# A nanobody interface on a DUF4258 domain-containing protein

The target is a DUF4258 domain-containing protein from Hyphomicrobiales, possibly a single domain of it. The site comprises several β-strands and adjoining loops, with aromatic, aliphatic and acidic side chains.

Target sequence: MSNIIPMKAPQPKKLSRQEFKNHVLKLLETGQVKVTAHLRRDHPERAISFRQIEMCLEKGTVQTDPFLNAYGNWQGEIYRHMAGQELIVVAALEWEEQVIVITAFEP

Starting nanobody (VHH) sequence: QVQLVESGGGLVRTGGSLRLSCAASGSIGSSAFMKWYRQAPGLQREWIATIPPDGTTFYASSVEGRFTGSRENEETVYLYLNNLEPEDTAVYYCEVRLVSTMASYWGQGTQVTVSS

Predicted complex (target, then binder):
Amino acid sequence: MSNIIPMKAPQPKKLSRQEFKNHVLKLLETGQVKVTAHLRRDHPERAISFRQIEMCLEKGTVQTDPFLNAYGNWQGEIYRHMAGQELIVVAALEWEEQVIVITAFEP
Amino acid sequence: QVQLVESGGGLVRTGGSLRLSCAASGSIGSSAFMKWYRQAPGLQREWIATIPPDGTTFYASSVEGRFTGSRENEETVYLYLNNLEPEDTAVYYCEVRLVSTMASYWGQGTQVTVSS
Repeated sequence: MSNIIPMKAPQPKKLSRQEFKNHVLKLLETGQVKVTAHLRRDHPERAISFRQIEMCLEKGTVQTDPFLNAYGNWQGEIYRHMAGQELIVVAALEWEEQVIVITAFEP
Repeated sequence: QVQLVESGGGLVRTGGSLRLSCAASGSIGSSAFMKWYRQAPGLQREWIATIPPDGTTFYASSVEGRFTGSRENEETVYLYLNNLEPEDTAVYYCEVRLVSTMASYWGQGTQVTVSS
């Protein structure tokens, strides 16, 4: 109790939208973002750039309460509208390691 | 499989108002994006509004300030059309985008006709 060296925090059992966003922002600041292979397959005429994904993660809003996905990671949906363009990024948190971008698309 | 039904269209005079409704035929979940479009004869379909799950609505510049979108619940949205002009004459369509599947479903549309 008196002399505590912080251990890496365990993954919480509840996570608010704001807490989810805060963790995304923290990992984004240090470049800890991974885009999955199937997102890369969405093809080229309408390809969503990594920069568009980053802007959505940074400036977008979490749309619904996060939930634990089938892999045990907190998952959320972040939406951004800018100048007639819209983007949804579905992201999961590998807790305190990285943001996994599961998919991104125009709604 | 999701079916959408738009309603509330009709004939109104310039300056009039209408309320359009869009209702899904079953549960679409908490992550559905509901969107409004319109298409005038001979023109391309025009995006009008997006109503995300959190209800914060975004508008095309052509209708901002005159049209208001709202979300009653997960399956039903409205579009309030105010200060209508003849140029607003179109078939108005609702689309739902499901985040989980990335699927898109469209309604059959409702006609809005604005007379001078």

All structures and outcomes here are computed predictions, not laboratory measurements. Numbering is sequential along each chain rather than by an antibody scheme. Every substitution is in the binder, and each trial is compared with the parent sequence, the best design so far.

## CDR1 and CDR2 against the strands

Trial 1 combines D54N and T56G in CDR2. Asp54 packs against target Gln63 and hydrogen-bonds to it, partly through the backbone, while Thr56 has no steady contact. According to the prediction, the pair makes the binder far worse at holding the target. No reliable pose emerges. Losing the charge at 54 or loosening the loop with glycine could each be responsible.

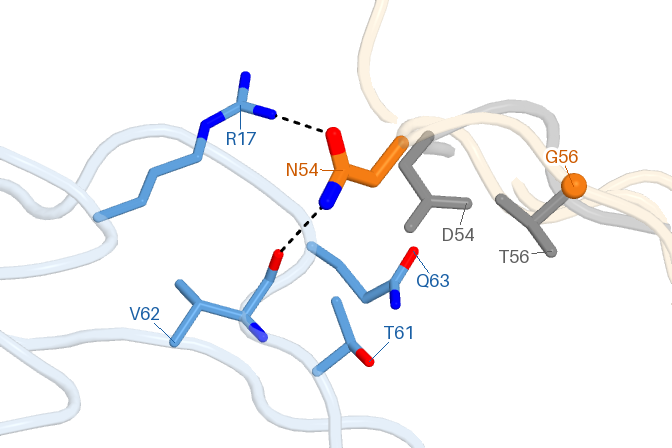
D54N and T56G near target Gln63, with old side chains gray, new ones orange and target residues blue. Each close-up shows one of several predicted models, with close polar atoms joined by dashes; only those that persist from model to model count as bonds in the text.

Trial 2 introduces S31Y, F58H and M102R. Ser31 (CDR1) hydrogen-bonds to target Glu77, Phe58 (CDR2) lies against Tyr79 and His81, and Met102 (CDR3) meets Phe105. The set is expected to leave the complex about as strong as before, and is not retained. Tyr31 instead packs on target Thr64 and hydrogen-bonds to Asp65, while His58 and Arg102 keep their predecessors' partners. Binder Trp47 gains contact with target Glu86, but packing is lost at Phe33, Thr50 and Pro53, so gains and losses may cancel.

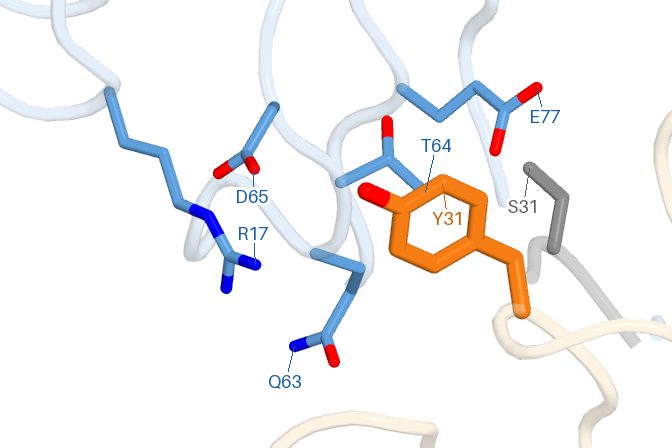
S31Y beside target Thr64, Asp65 and Glu77.

Trial 3 makes P52E, D54Y and L98I. Pro52 (CDR2) rests on target Tyr79, Asp54 engages Gln63, and Leu98 (CDR3) lacks a steady partner. Predicted target engagement falls sharply, leaving no dependable pose. Charge at 52 or bulk at 54 may disturb CDR2, though neither is tested alone.

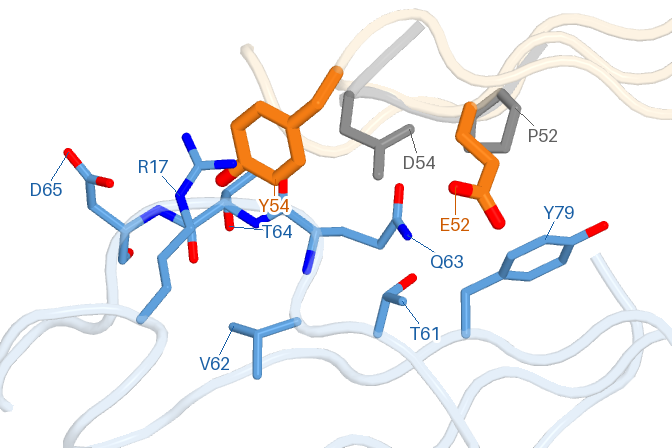
D54Y and P52E laid onto the parent pose, near target Gln63 and Tyr79.

Trial 4 is F33L alone. In CDR1, Phe33 packs against target Gln63, Tyr79, Ile88 and Pro107. Compared with the parent sequence, the variant shows a large loss of predicted affinity. It cannot be placed with confidence, suggesting that leucine, although hydrophobic, cannot fill the space as a flat ring does.

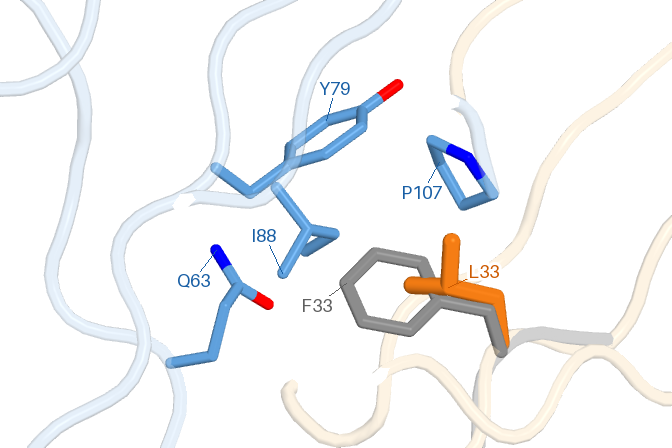
F33L laid onto the parent pose, among target Gln63, Tyr79, Ile88 and Pro107.

## The Glu86 and Phe105 flanks

Trial 5 is T50R. Thr50, in CDR2, touches and hydrogen-bonds to target Glu86. In this variant, the modelled association is stronger, and T50R is carried forward. Arg50 forms a salt bridge with Glu86 and packs against both it and Tyr79. Binder Lys35 gives up its own bridge to Glu86, Phe33 leaves Gln63, and Pro53 leaves Thr64. The long, positive side chain probably suits the acidic site well enough to outweigh these losses.

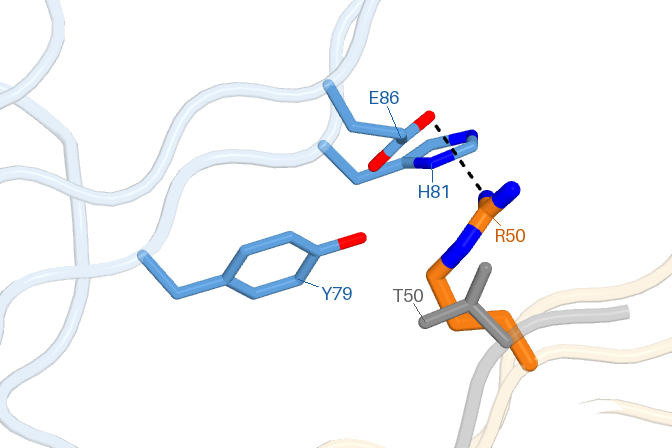
T50R beside target Tyr79, His81 and Glu86.

Trial 6 pairs S30A with M102R. Ser30 (CDR1) only grazes target Thr64, and Met102 lies on Phe105. The variant is predicted to bind better and becomes the parent sequence. Ala30 remains peripheral, whereas Arg102 keeps Phe105 and adds a salt bridge to target Asp42 and a hydrogen bond to Thr103. Arginine is the likelier contributor, but it is not isolated, and it makes neither polar contact in trial 2.

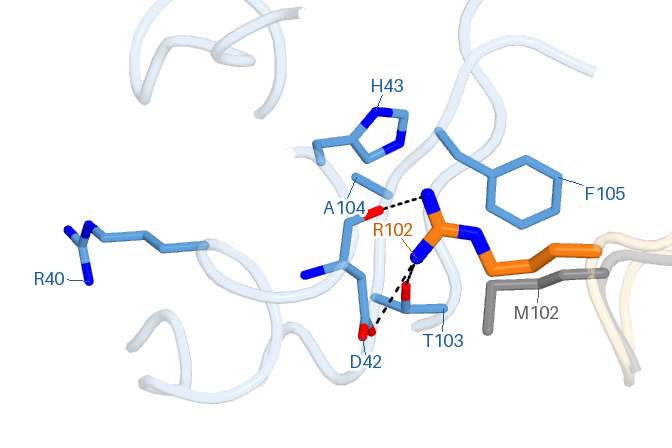
M102R near target Asp42, Thr103 and Phe105.

## The loops around Gln63 and Tyr79

Trial 7 combines F33Y, P52L and D54N. Phe33 now contacts target Tyr79, Ile88 and Pro107, Pro52 meets Tyr79, and Asp54 bonds to Gln63. The prediction makes this binder much worse at holding the target, with no trustworthy pose. An added hydroxyl at 33, a less rigid loop at 52 or the missing charge at 54 might each interfere.

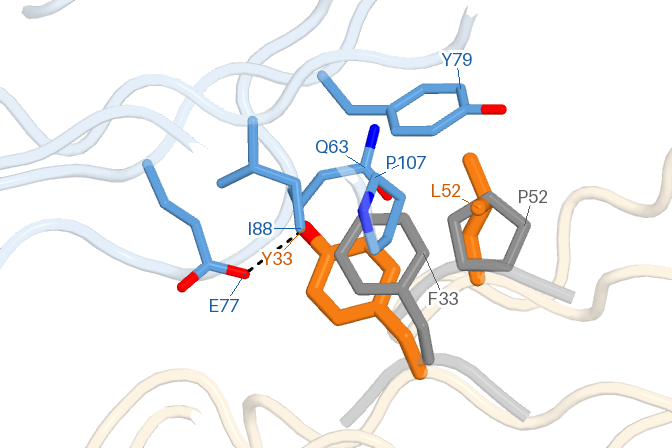
F33Y and P52L near target Gln63, Tyr79, Ile88 and Pro107.

Trial 8 introduces S31H, R50I and P53V. Ser31 bonds to target Glu77, Arg50 pairs with Glu86 and touches Tyr79, and Pro53 (CDR2) packs on Gln63. These substitutions are expected to weaken the complex greatly. The binder's position becomes uncertain. Isoleucine cannot form the salt bridge, although the other substitutions may share responsibility.

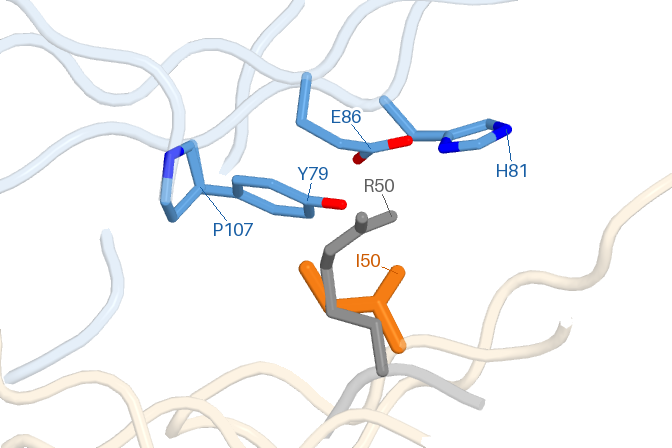
R50I beside target Tyr79, His81 and Glu86.

Trial 9 makes D54P, L98A and R102K. Asp54 engages target Gln63, Leu98 just brushes Phe105, and Arg102 contacts Asp42, Thr103 and Phe105. Computed engagement is greatly reduced, and no clear pose results. Proline lacks both a backbone NH and a polar side chain, which could cost the Gln63 bonds; lysine's suitability at 102 stays unresolved.

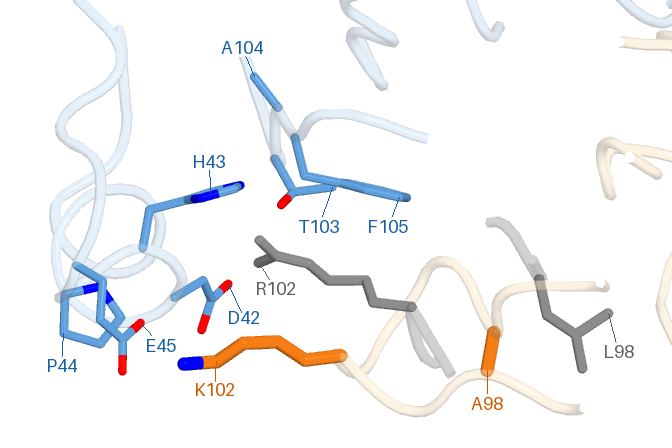
R102K and L98A laid onto the parent pose, near target Asp42, Thr103 and Phe105.

Trial 10 brings together P52A, D54V and R102L, replacing residues that contact target Tyr79, Gln63 and the Asp42/Thr103/Phe105 patch, respectively. Relative to the parent sequence, predicted affinity drops steeply. No convincing complex is obtained, plausibly because nonpolar side chains replace hydrogen-bonding ones in both CDR2 and CDR3.

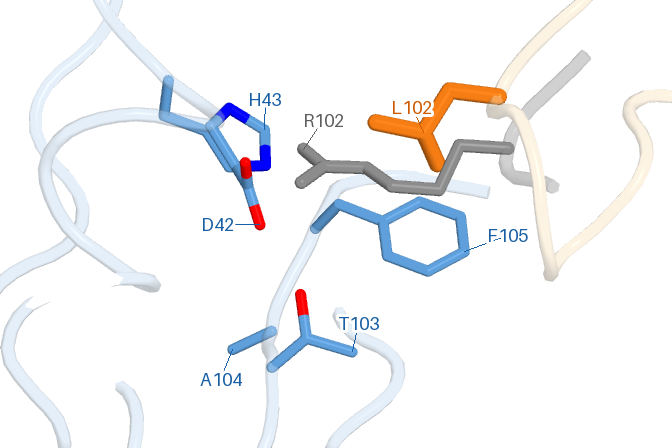
R102L laid onto the parent pose, near target Asp42, Thr103 and Phe105.

Trial 11 pairs F33L with D54G, altering the ring against target Tyr79, Ile88 and Pro107 and the aspartate at Gln63. The modelled association is far weaker, without a settled pose. F33L alone has a similar effect in trial 4, so this says little about glycine at 54.

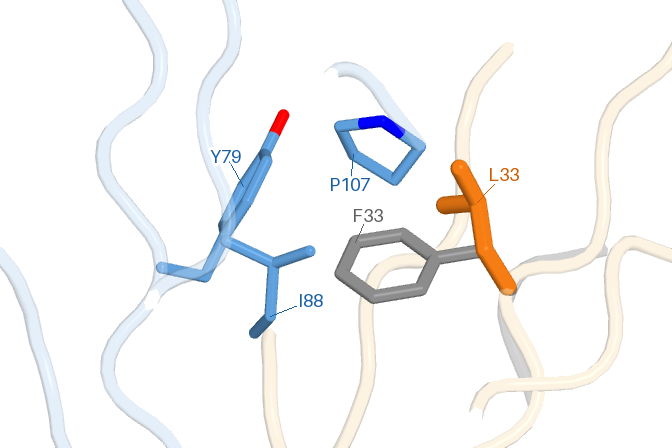
F33L laid onto the parent pose, among target Tyr79, Ile88 and Pro107.

## Glu77 and the aromatic surface

Trial 12 is S31T, which adds a methyl group to the serine bonded to target Glu77. The variant is predicted to bind far worse and is dropped. Thr31 touches Glu77 without the hydrogen bond, and binder Val99 loses its packing on Glu77. Branching may misorient the hydroxyl. However, Tyr31 also lacks this bond in trial 2, where its new contacts perhaps compensate.

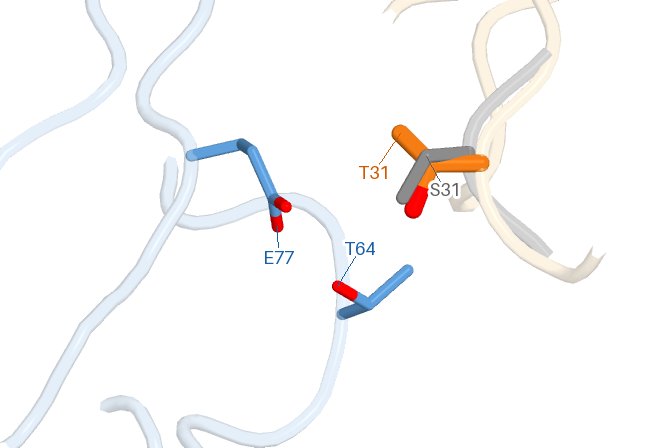
S31T beside target Thr64 and Glu77.

Trial 13 combines R50Y and R97N. Arg50 contacts target Glu86 and Tyr79, while Arg97 (CDR3) lies along Phe105 and Pro107 and hydrogen-bonds to the Glu106 backbone. By the prediction, the binder holds the target far less well and has no reliable placement. Tyrosine forfeits the salt bridge and asparagine probably lacks arginine's reach, but their effects cannot be separated.

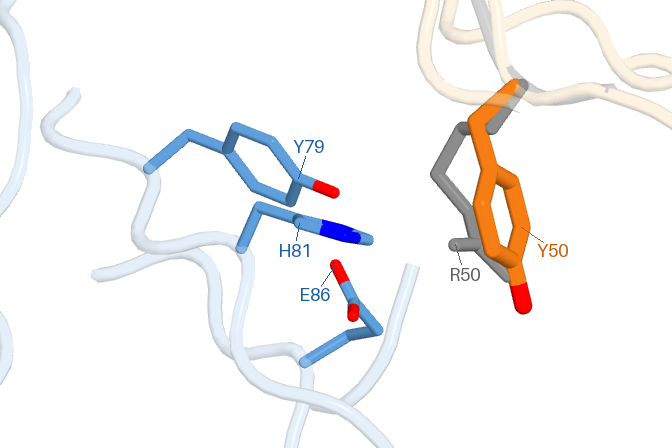
R50Y laid onto the parent pose, beside target Tyr79, His81 and Glu86.

Trial 14 is F58W, enlarging the ring against target Tyr79 and His81. It is expected to leave binding essentially unchanged, so Phe58 stays. Trp58 keeps the same partners, as His58 does in trial 2, suggesting that this position accepts rings of different sizes.

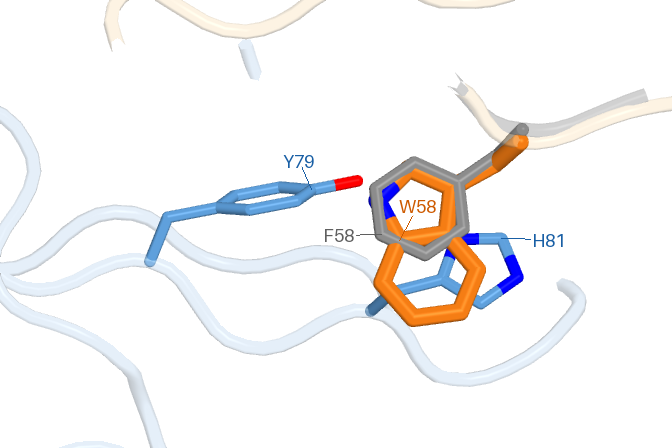
F58W against target Tyr79 and His81.

Trial 15 introduces A30S, A32N and T56S. Ala30 skims target Thr64, and neither Ala32 (CDR1) nor Thr56 makes steady contact. Predicted engagement improves, and all three are carried forward, restoring the original Ser30. No new contacts appear, and Arg50 loses its packing on target Tyr79, so the contacts do not explain the gain.

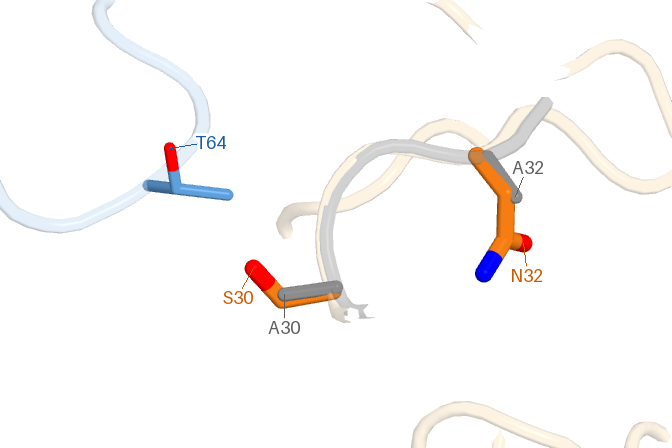
A30S and A32N near target Thr64.

Trial 16 is F33I, at the residue packed against target Tyr79, Ile88 and Pro107. Compared with the parent sequence, the variant shows a large loss of computed affinity and no credible pose. Like leucine, isoleucine apparently cannot reproduce the ring's fit.

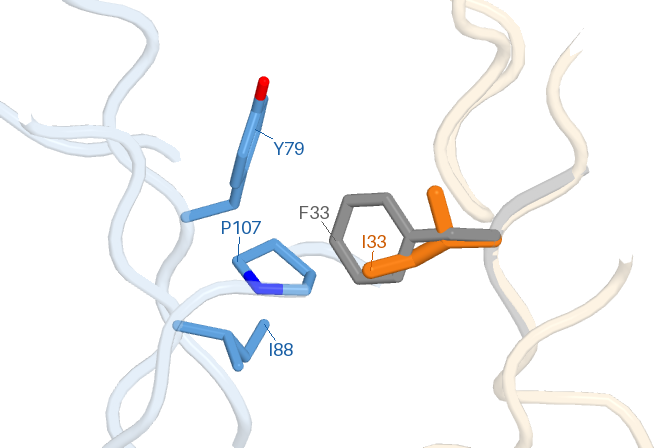
F33I laid onto the parent pose, among target Tyr79, Ile88 and Pro107.

## The assembled interface

The best design comes from trial 15 and differs from the start by A32N, T50R, T56S and M102R. Its interface is confidently modelled, and its predicted binding is far better than the starting nanobody's.

Final sequence: QVQLVESGGGLVRTGGSLRLSCAASGSIGSSNFMKWYRQAPGLQREWIARIPPDGSTFYASSVEGRFTGSRENEETVYLYLNNLEPEDTAVYYCEVRLVSTRASYWGQGTQVTVSS

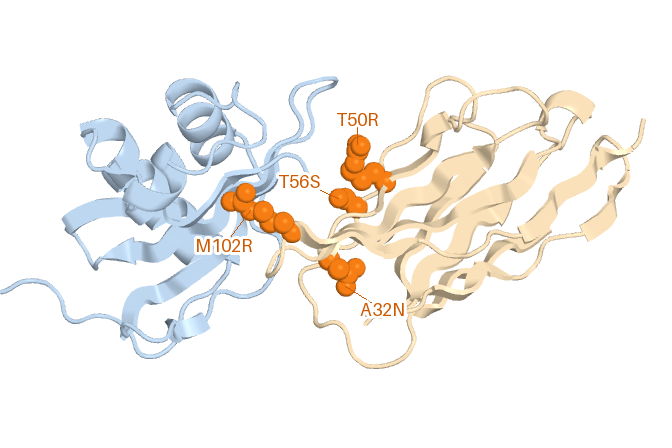
The final complex, with the target pale blue, the binder pale orange and side chains that differ from the start as orange spheres.

The predictions favor phenylalanine at binder position 33, against target Tyr79, Ile88 and Pro107, and arginine at 50, paired with Glu86. They also favor an unbranched serine at 31 for Glu77, while position 58 accommodates different rings against Tyr79 and His81. In CDR3, Arg97, Val99 and Arg102 cover target Phe105. Arg102 also hydrogen-bonds to Thr103, although its Asp42 salt bridge is absent from the final model.

In CDR2, the favored designs keep Pro52 against target Tyr79, and Pro53 and Asp54 against Gln63. Every variant replacing any of these fares far worse in prediction, though always with accompanying substitutions. The clearest things to avoid are leucine or isoleucine at 33 and threonine at 31, each of which alone sharply weakens predicted binding.